Interviewer: The target is a STAS domain-containing protein from Georgenia.

Target sequence: MARAQEAGWVSVLASETATRLVLTGELDEAVIHDLRAAVDAAARRALPTEIDARNVTFMDSSSVAALTRLAARLSTRPRLIEPPELLRFLLDVTKLDEAMDVVEQDPGFVGEPLHRKPDVTPA

Starting minibinder: SRRYRRFDEEAAENIRRYLSQEDLSAEDLERVLDELLRYYRHAKERGEDTSAVERLIARAFERWLAA

Designer: All structures and binding outcomes here are predicted from models of the complex, not measured.

Interviewer: The first candidate is D34N+I57S. Binder D34 hydrogen-bonds to target S61, near the like-charged D60, and binder I57 rests against target F89. What happens?

Designer: The pair is predicted to be deleterious, so the start remains the reference. N34 avoids the charge repulsion but holds only the backbone of S61, and S57 offers F89 less nonpolar surface. Either loss could be responsible.

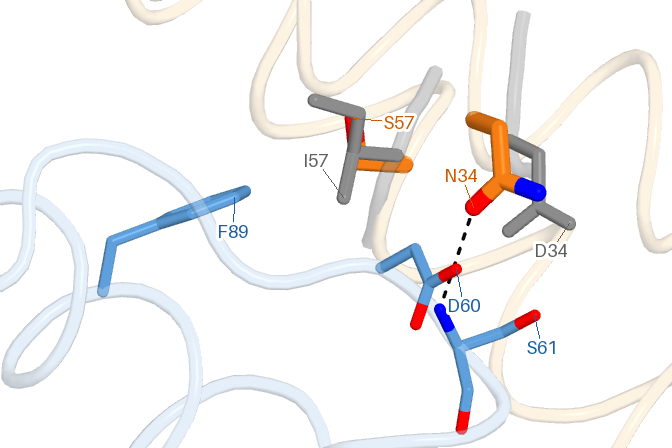
D34N+I57S beside target D60, S61 and F89, with old side chains gray, new ones orange and target residues blue. These views use one predicted model apiece and draw its polar contacts as dashes; the text counts only contacts that most of the models share.

Interviewer: What about A58L, where the binder's alanine meets target V93?

Designer: That is predicted to be neutral and is not kept. Leucine only grazes V93, and binder F61 and W64 lose contact with target V64 and A65, respectively. The extra bulk apparently adds no useful packing.

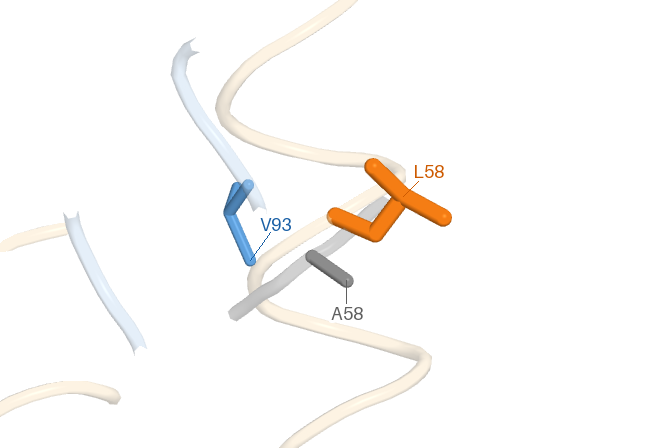
A58L beside target V93.

Interviewer: Binder F61 lies among target V64, L90, V93 and T94. How does F61M fare?

Designer: The calculation has no preference, and phenylalanine stays. Methionine reaches V93 and T94 but not the others, suggesting that this hydrophobic patch tolerates a flexible nonpolar side chain too.

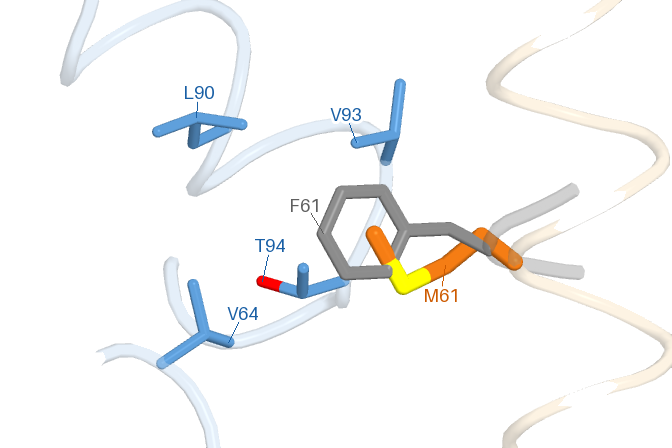
F61M with target V64, L90, V93 and T94.

Interviewer: Binder R41 forms a salt bridge with target E26 and leans on F58, while binder K44 pairs with target E85. And R41A+K44A?

Designer: It comes out neutral, leaving the reference unchanged. A41 still touches F58, but both salt bridges disappear. They may contribute little overall, as is common for pairs exposed to water.

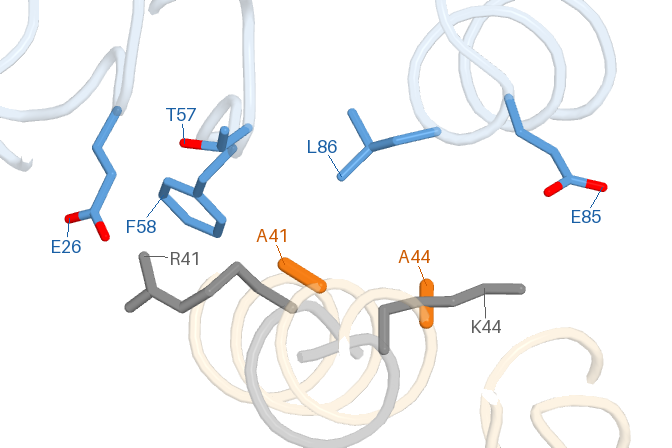
R41A+K44A near target E26, T57, F58, E85 and L86.

Interviewer: Suppose that same arginine, against target E26 and F58, changes alone, as R41Q?

Designer: The calculation favors it, and it becomes the reference. Glutamine keeps the F58 contact and hydrogen-bonds to target E26 and the backbone of T57. Binder R38 also gains salt bridges to target E26 and D28. A shorter, uncharged neighbor may let R38 settle there, although alanine, tried alongside K44A, brings no such gain.

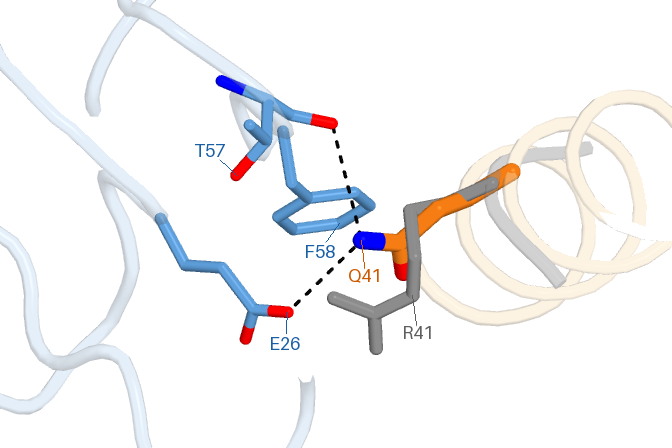
R41Q with target E26, T57 and F58.

Interviewer: Binder R38 now pairs with target E26 and D28 and lies against F58. What does R38K do?

Designer: It is predicted to be deleterious. Lysine retains F58 but loses the salt bridges, and binder Q41 loses its bond to E26. Charge alone seems insufficient: arginine's broad guanidinium group can engage neighboring carboxylates more readily.

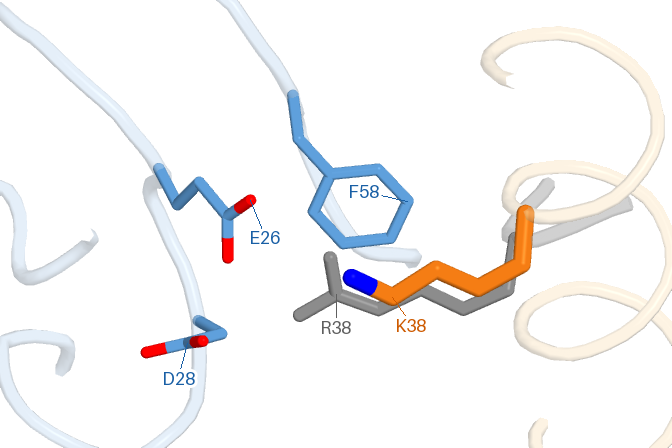
R38K with target E26, D28 and F58.

Interviewer: Next is Q41Y+A58M. Binder Q41 contacts target E26, T57 and F58, and binder A58 contacts V93.

Designer: The calculation strongly disfavors it. Tyrosine trades the bonds to E26 and T57 for one to the backbone of target M59, and touches F58 and L86. Methionine reaches target F89 as well as V93, while binder F61 loses V64 and L90. The added bulk may unsettle the fit, but the changes cannot be separated.

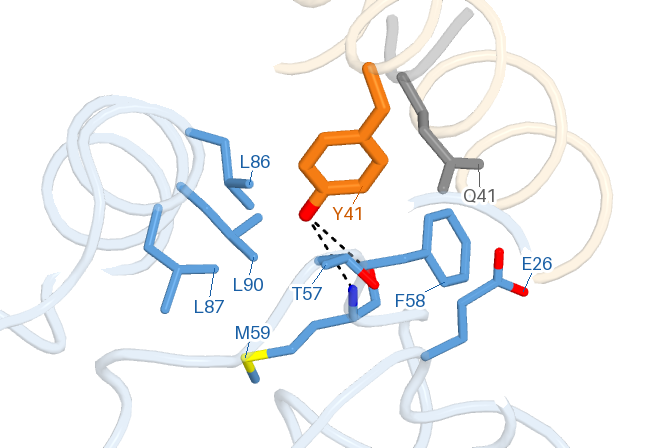
Q41Y among target E26, T57, F58, M59, L86, L87 and L90.

Interviewer: Binder E30 just brushes target S61, and binder Y40 sits against target L86 and F89. How about E30Y+Y40M?

Designer: Together they are predicted to be neutral, and neither is adopted. Y30 rests on S61, while M40 keeps F89 but gives up L86. Binder Q41 also loses its bond to target T57. Gains and losses may cancel.

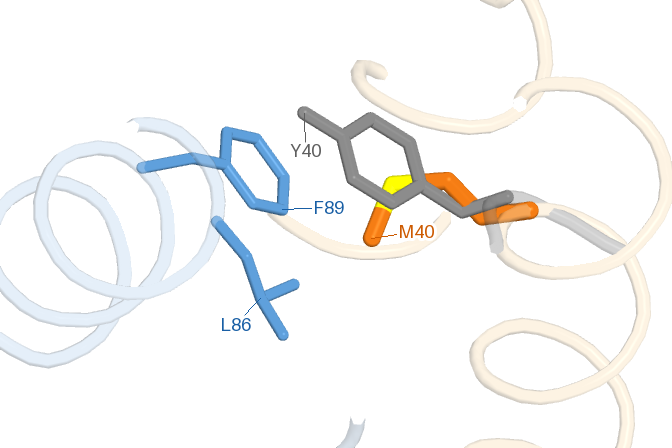
Y40M with target L86 and F89.

Interviewer: And L37N+R38K? Binder L37 covers target F58 and D60, beside R38 with its salt bridges to E26 and D28.

Designer: This is predicted to be highly deleterious, and the model cannot place the binder reliably, so no new contacts can be read. Since R38K alone does less harm, putting polar asparagine against the F58 ring probably adds to the damage.

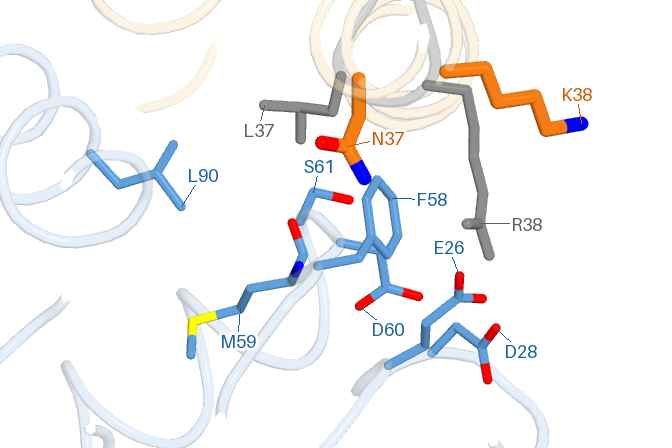
L37N+R38K laid onto the reference pose, near target E26, D28, F58, M59, D60, S61 and L90.

Interviewer: Does I57M alter things, given that the binder's isoleucine touches target F89?

Designer: It is disfavored. Methionine still meets F89, while the contact with target V64 passes from binder F61 to W64. Isoleucine's branched shape may support the local packing better, which would also fit the earlier candidate containing I57S.

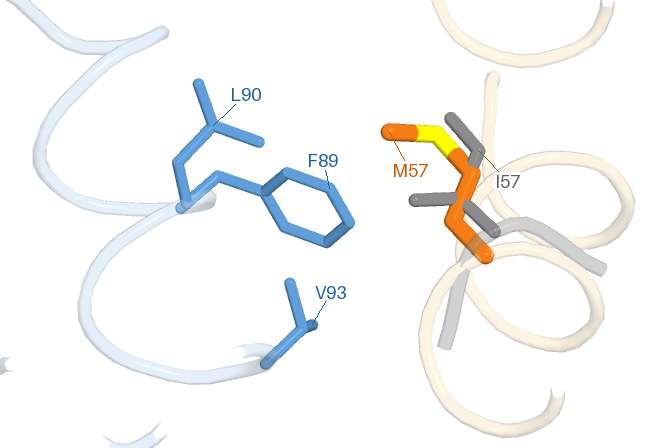
I57M with target F89, L90 and V93.

Interviewer: What about E30Y by itself, replacing the binder glutamate that skims target S61?

Designer: The prediction is strongly deleterious. Tyrosine again rests on S61, and binder F61 loses target L90, but that hardly explains so large a drop. The earlier neutral pair suggests that Y40M somehow offsets this change.

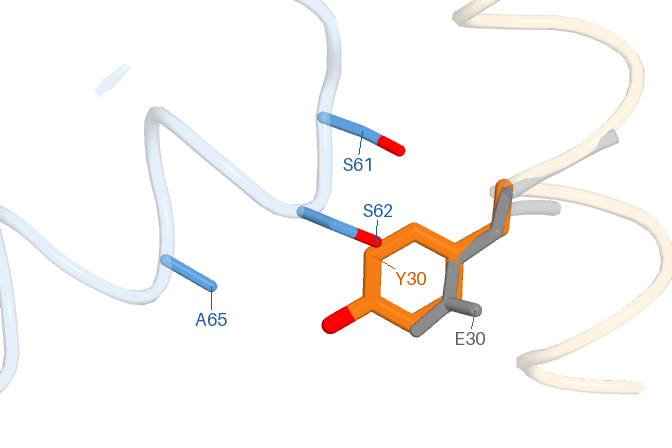
E30Y near target S61, S62 and A65.

Interviewer: Binder E54 also lies against target F89. How does E54F turn out?

Designer: It is heavily disfavored by the calculation. Phenylalanine touches F89 just as glutamate does, so the contacts leave the result unexplained. Placing one aromatic ring beside another is no guarantee of a gain.

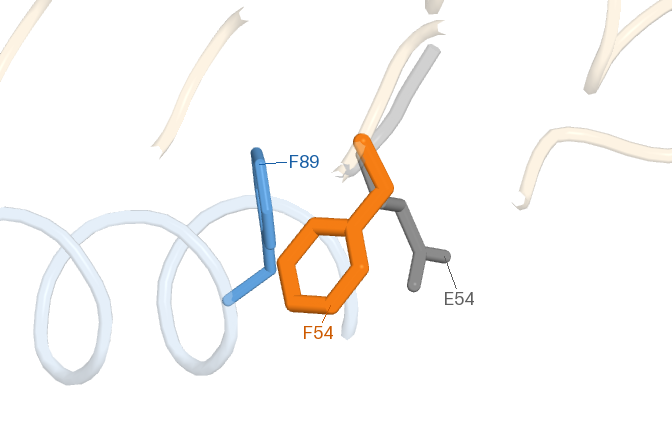
E54F beside target F89.

Interviewer: Then E30Q+R38W, changing the binder's light touch on target S61 and its arginine against E26, D28 and F58?

Designer: That pair is predicted to be severely deleterious. Q30 hydrogen-bonds to target S61 and S62, but W38 makes no salt bridges and scarcely reaches F58. Losing arginine is a plausible cause, given R38K, though Q30 could contribute.

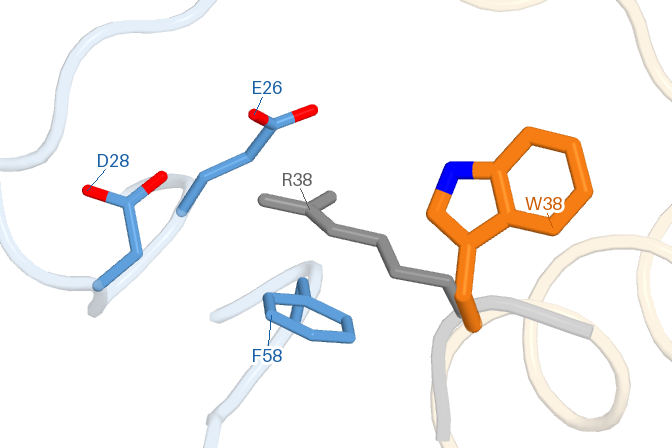
R38W with target E26, D28 and F58.

Interviewer: Neither binder E9, in the first helix, nor E45, in the second, steadily contacts the target. What of E9P+E45A?

Designer: The predicted effect is neutral, and the reference stands. The replacements make no lasting contact either, which probably explains the indifference, although proline can disrupt a helix.

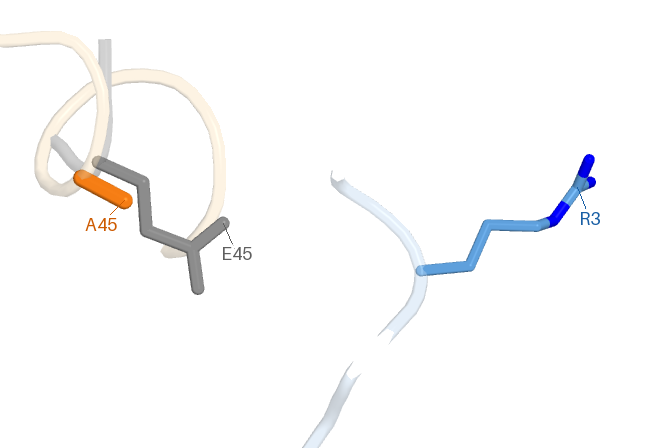
E45A with target R3.

Interviewer: Consider E30S+Y40R. Binder E30 grazes target S61, and Y40 contacts target L86 and F89.

Designer: It is predicted to be beneficial and becomes the reference, with Q41 retained. S30 still only brushes S61. R40 gives up L86, keeps F89 and forms a salt bridge with target E85. Arginine suits an acid beside an aromatic ring, having a charged tip and a nonpolar stem, but neither change is tested alone. The gain comes even though binder E54 nears the like-charged E85 and Q41 loses target T57.

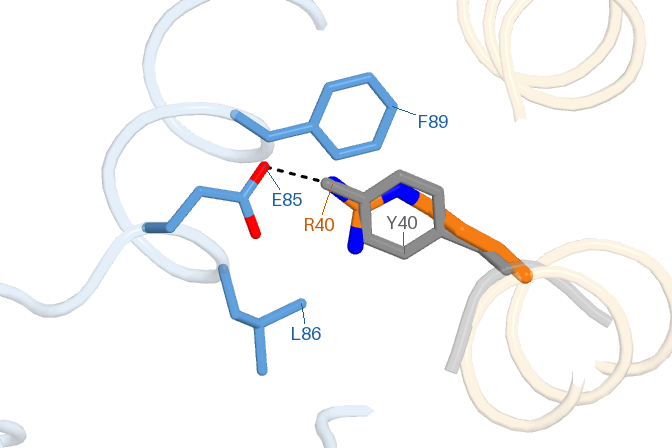
Y40R with target E85, L86 and F89.

Interviewer: And S20D, at a first-helix binder position with no steady target contact?

Designer: The calculation treats it as neutral, so it is not kept. Aspartate makes no steady contact either, probably lying too far away to matter.

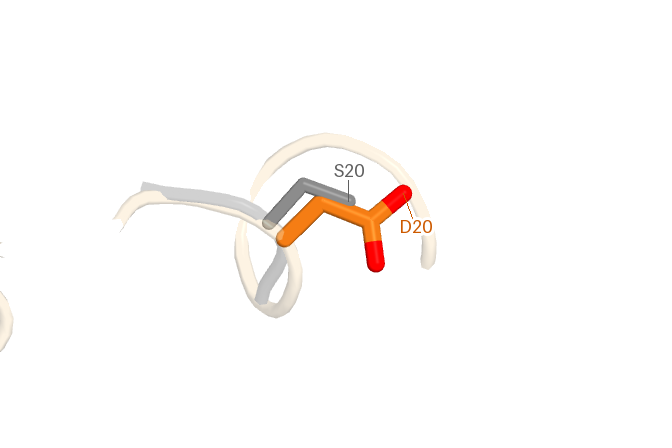
S20D, with no target residue close enough to be drawn.

Interviewer: Which design is best overall?

Designer: The one carrying E30S+Y40R+R41Q. It is strongly favored over the start, and its interface is predicted with confidence.

Final sequence: SRRYRRFDEEAAENIRRYLSQEDLSAEDLSRVLDELLRYRQHAKERGEDTSAVERLIARAFERWLAA

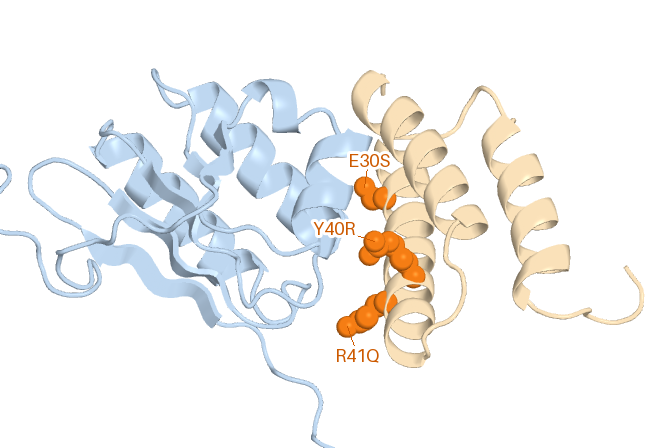
The final complex, with the target pale blue, the binder pale orange and side chains that differ from the start as orange spheres.

Interviewer: What does this target want from a binder?

Designer: The predictions favor nonpolar packing bordered by well-placed polar groups. On the binder's second helix, that means leucine at 37 against target F58, arginine at 38 for target E26 and D28, and glutamine at 41 bonding to E26. Arginine at 40, facing target E85 and F89, is favored together with a small serine at 30. Binder D34 bonds to target S61, though its own contribution is never isolated.

On the third helix, the predictions favor keeping isoleucine at 57 against target F89 and a sizable nonpolar residue at 61, phenylalanine or methionine, against target V93 and T94. Alanine suffices at 58, and binder W64, never varied, covers target S61 and A65.

They disfavor replacing binder R38, even with lysine, and probably making position 37 polar. Extra bulk is also risky: tyrosine at 30 alone, phenylalanine at 54, and tyrosine at 41 with methionine at 58 all sharply weaken predicted binding, even where they add contacts.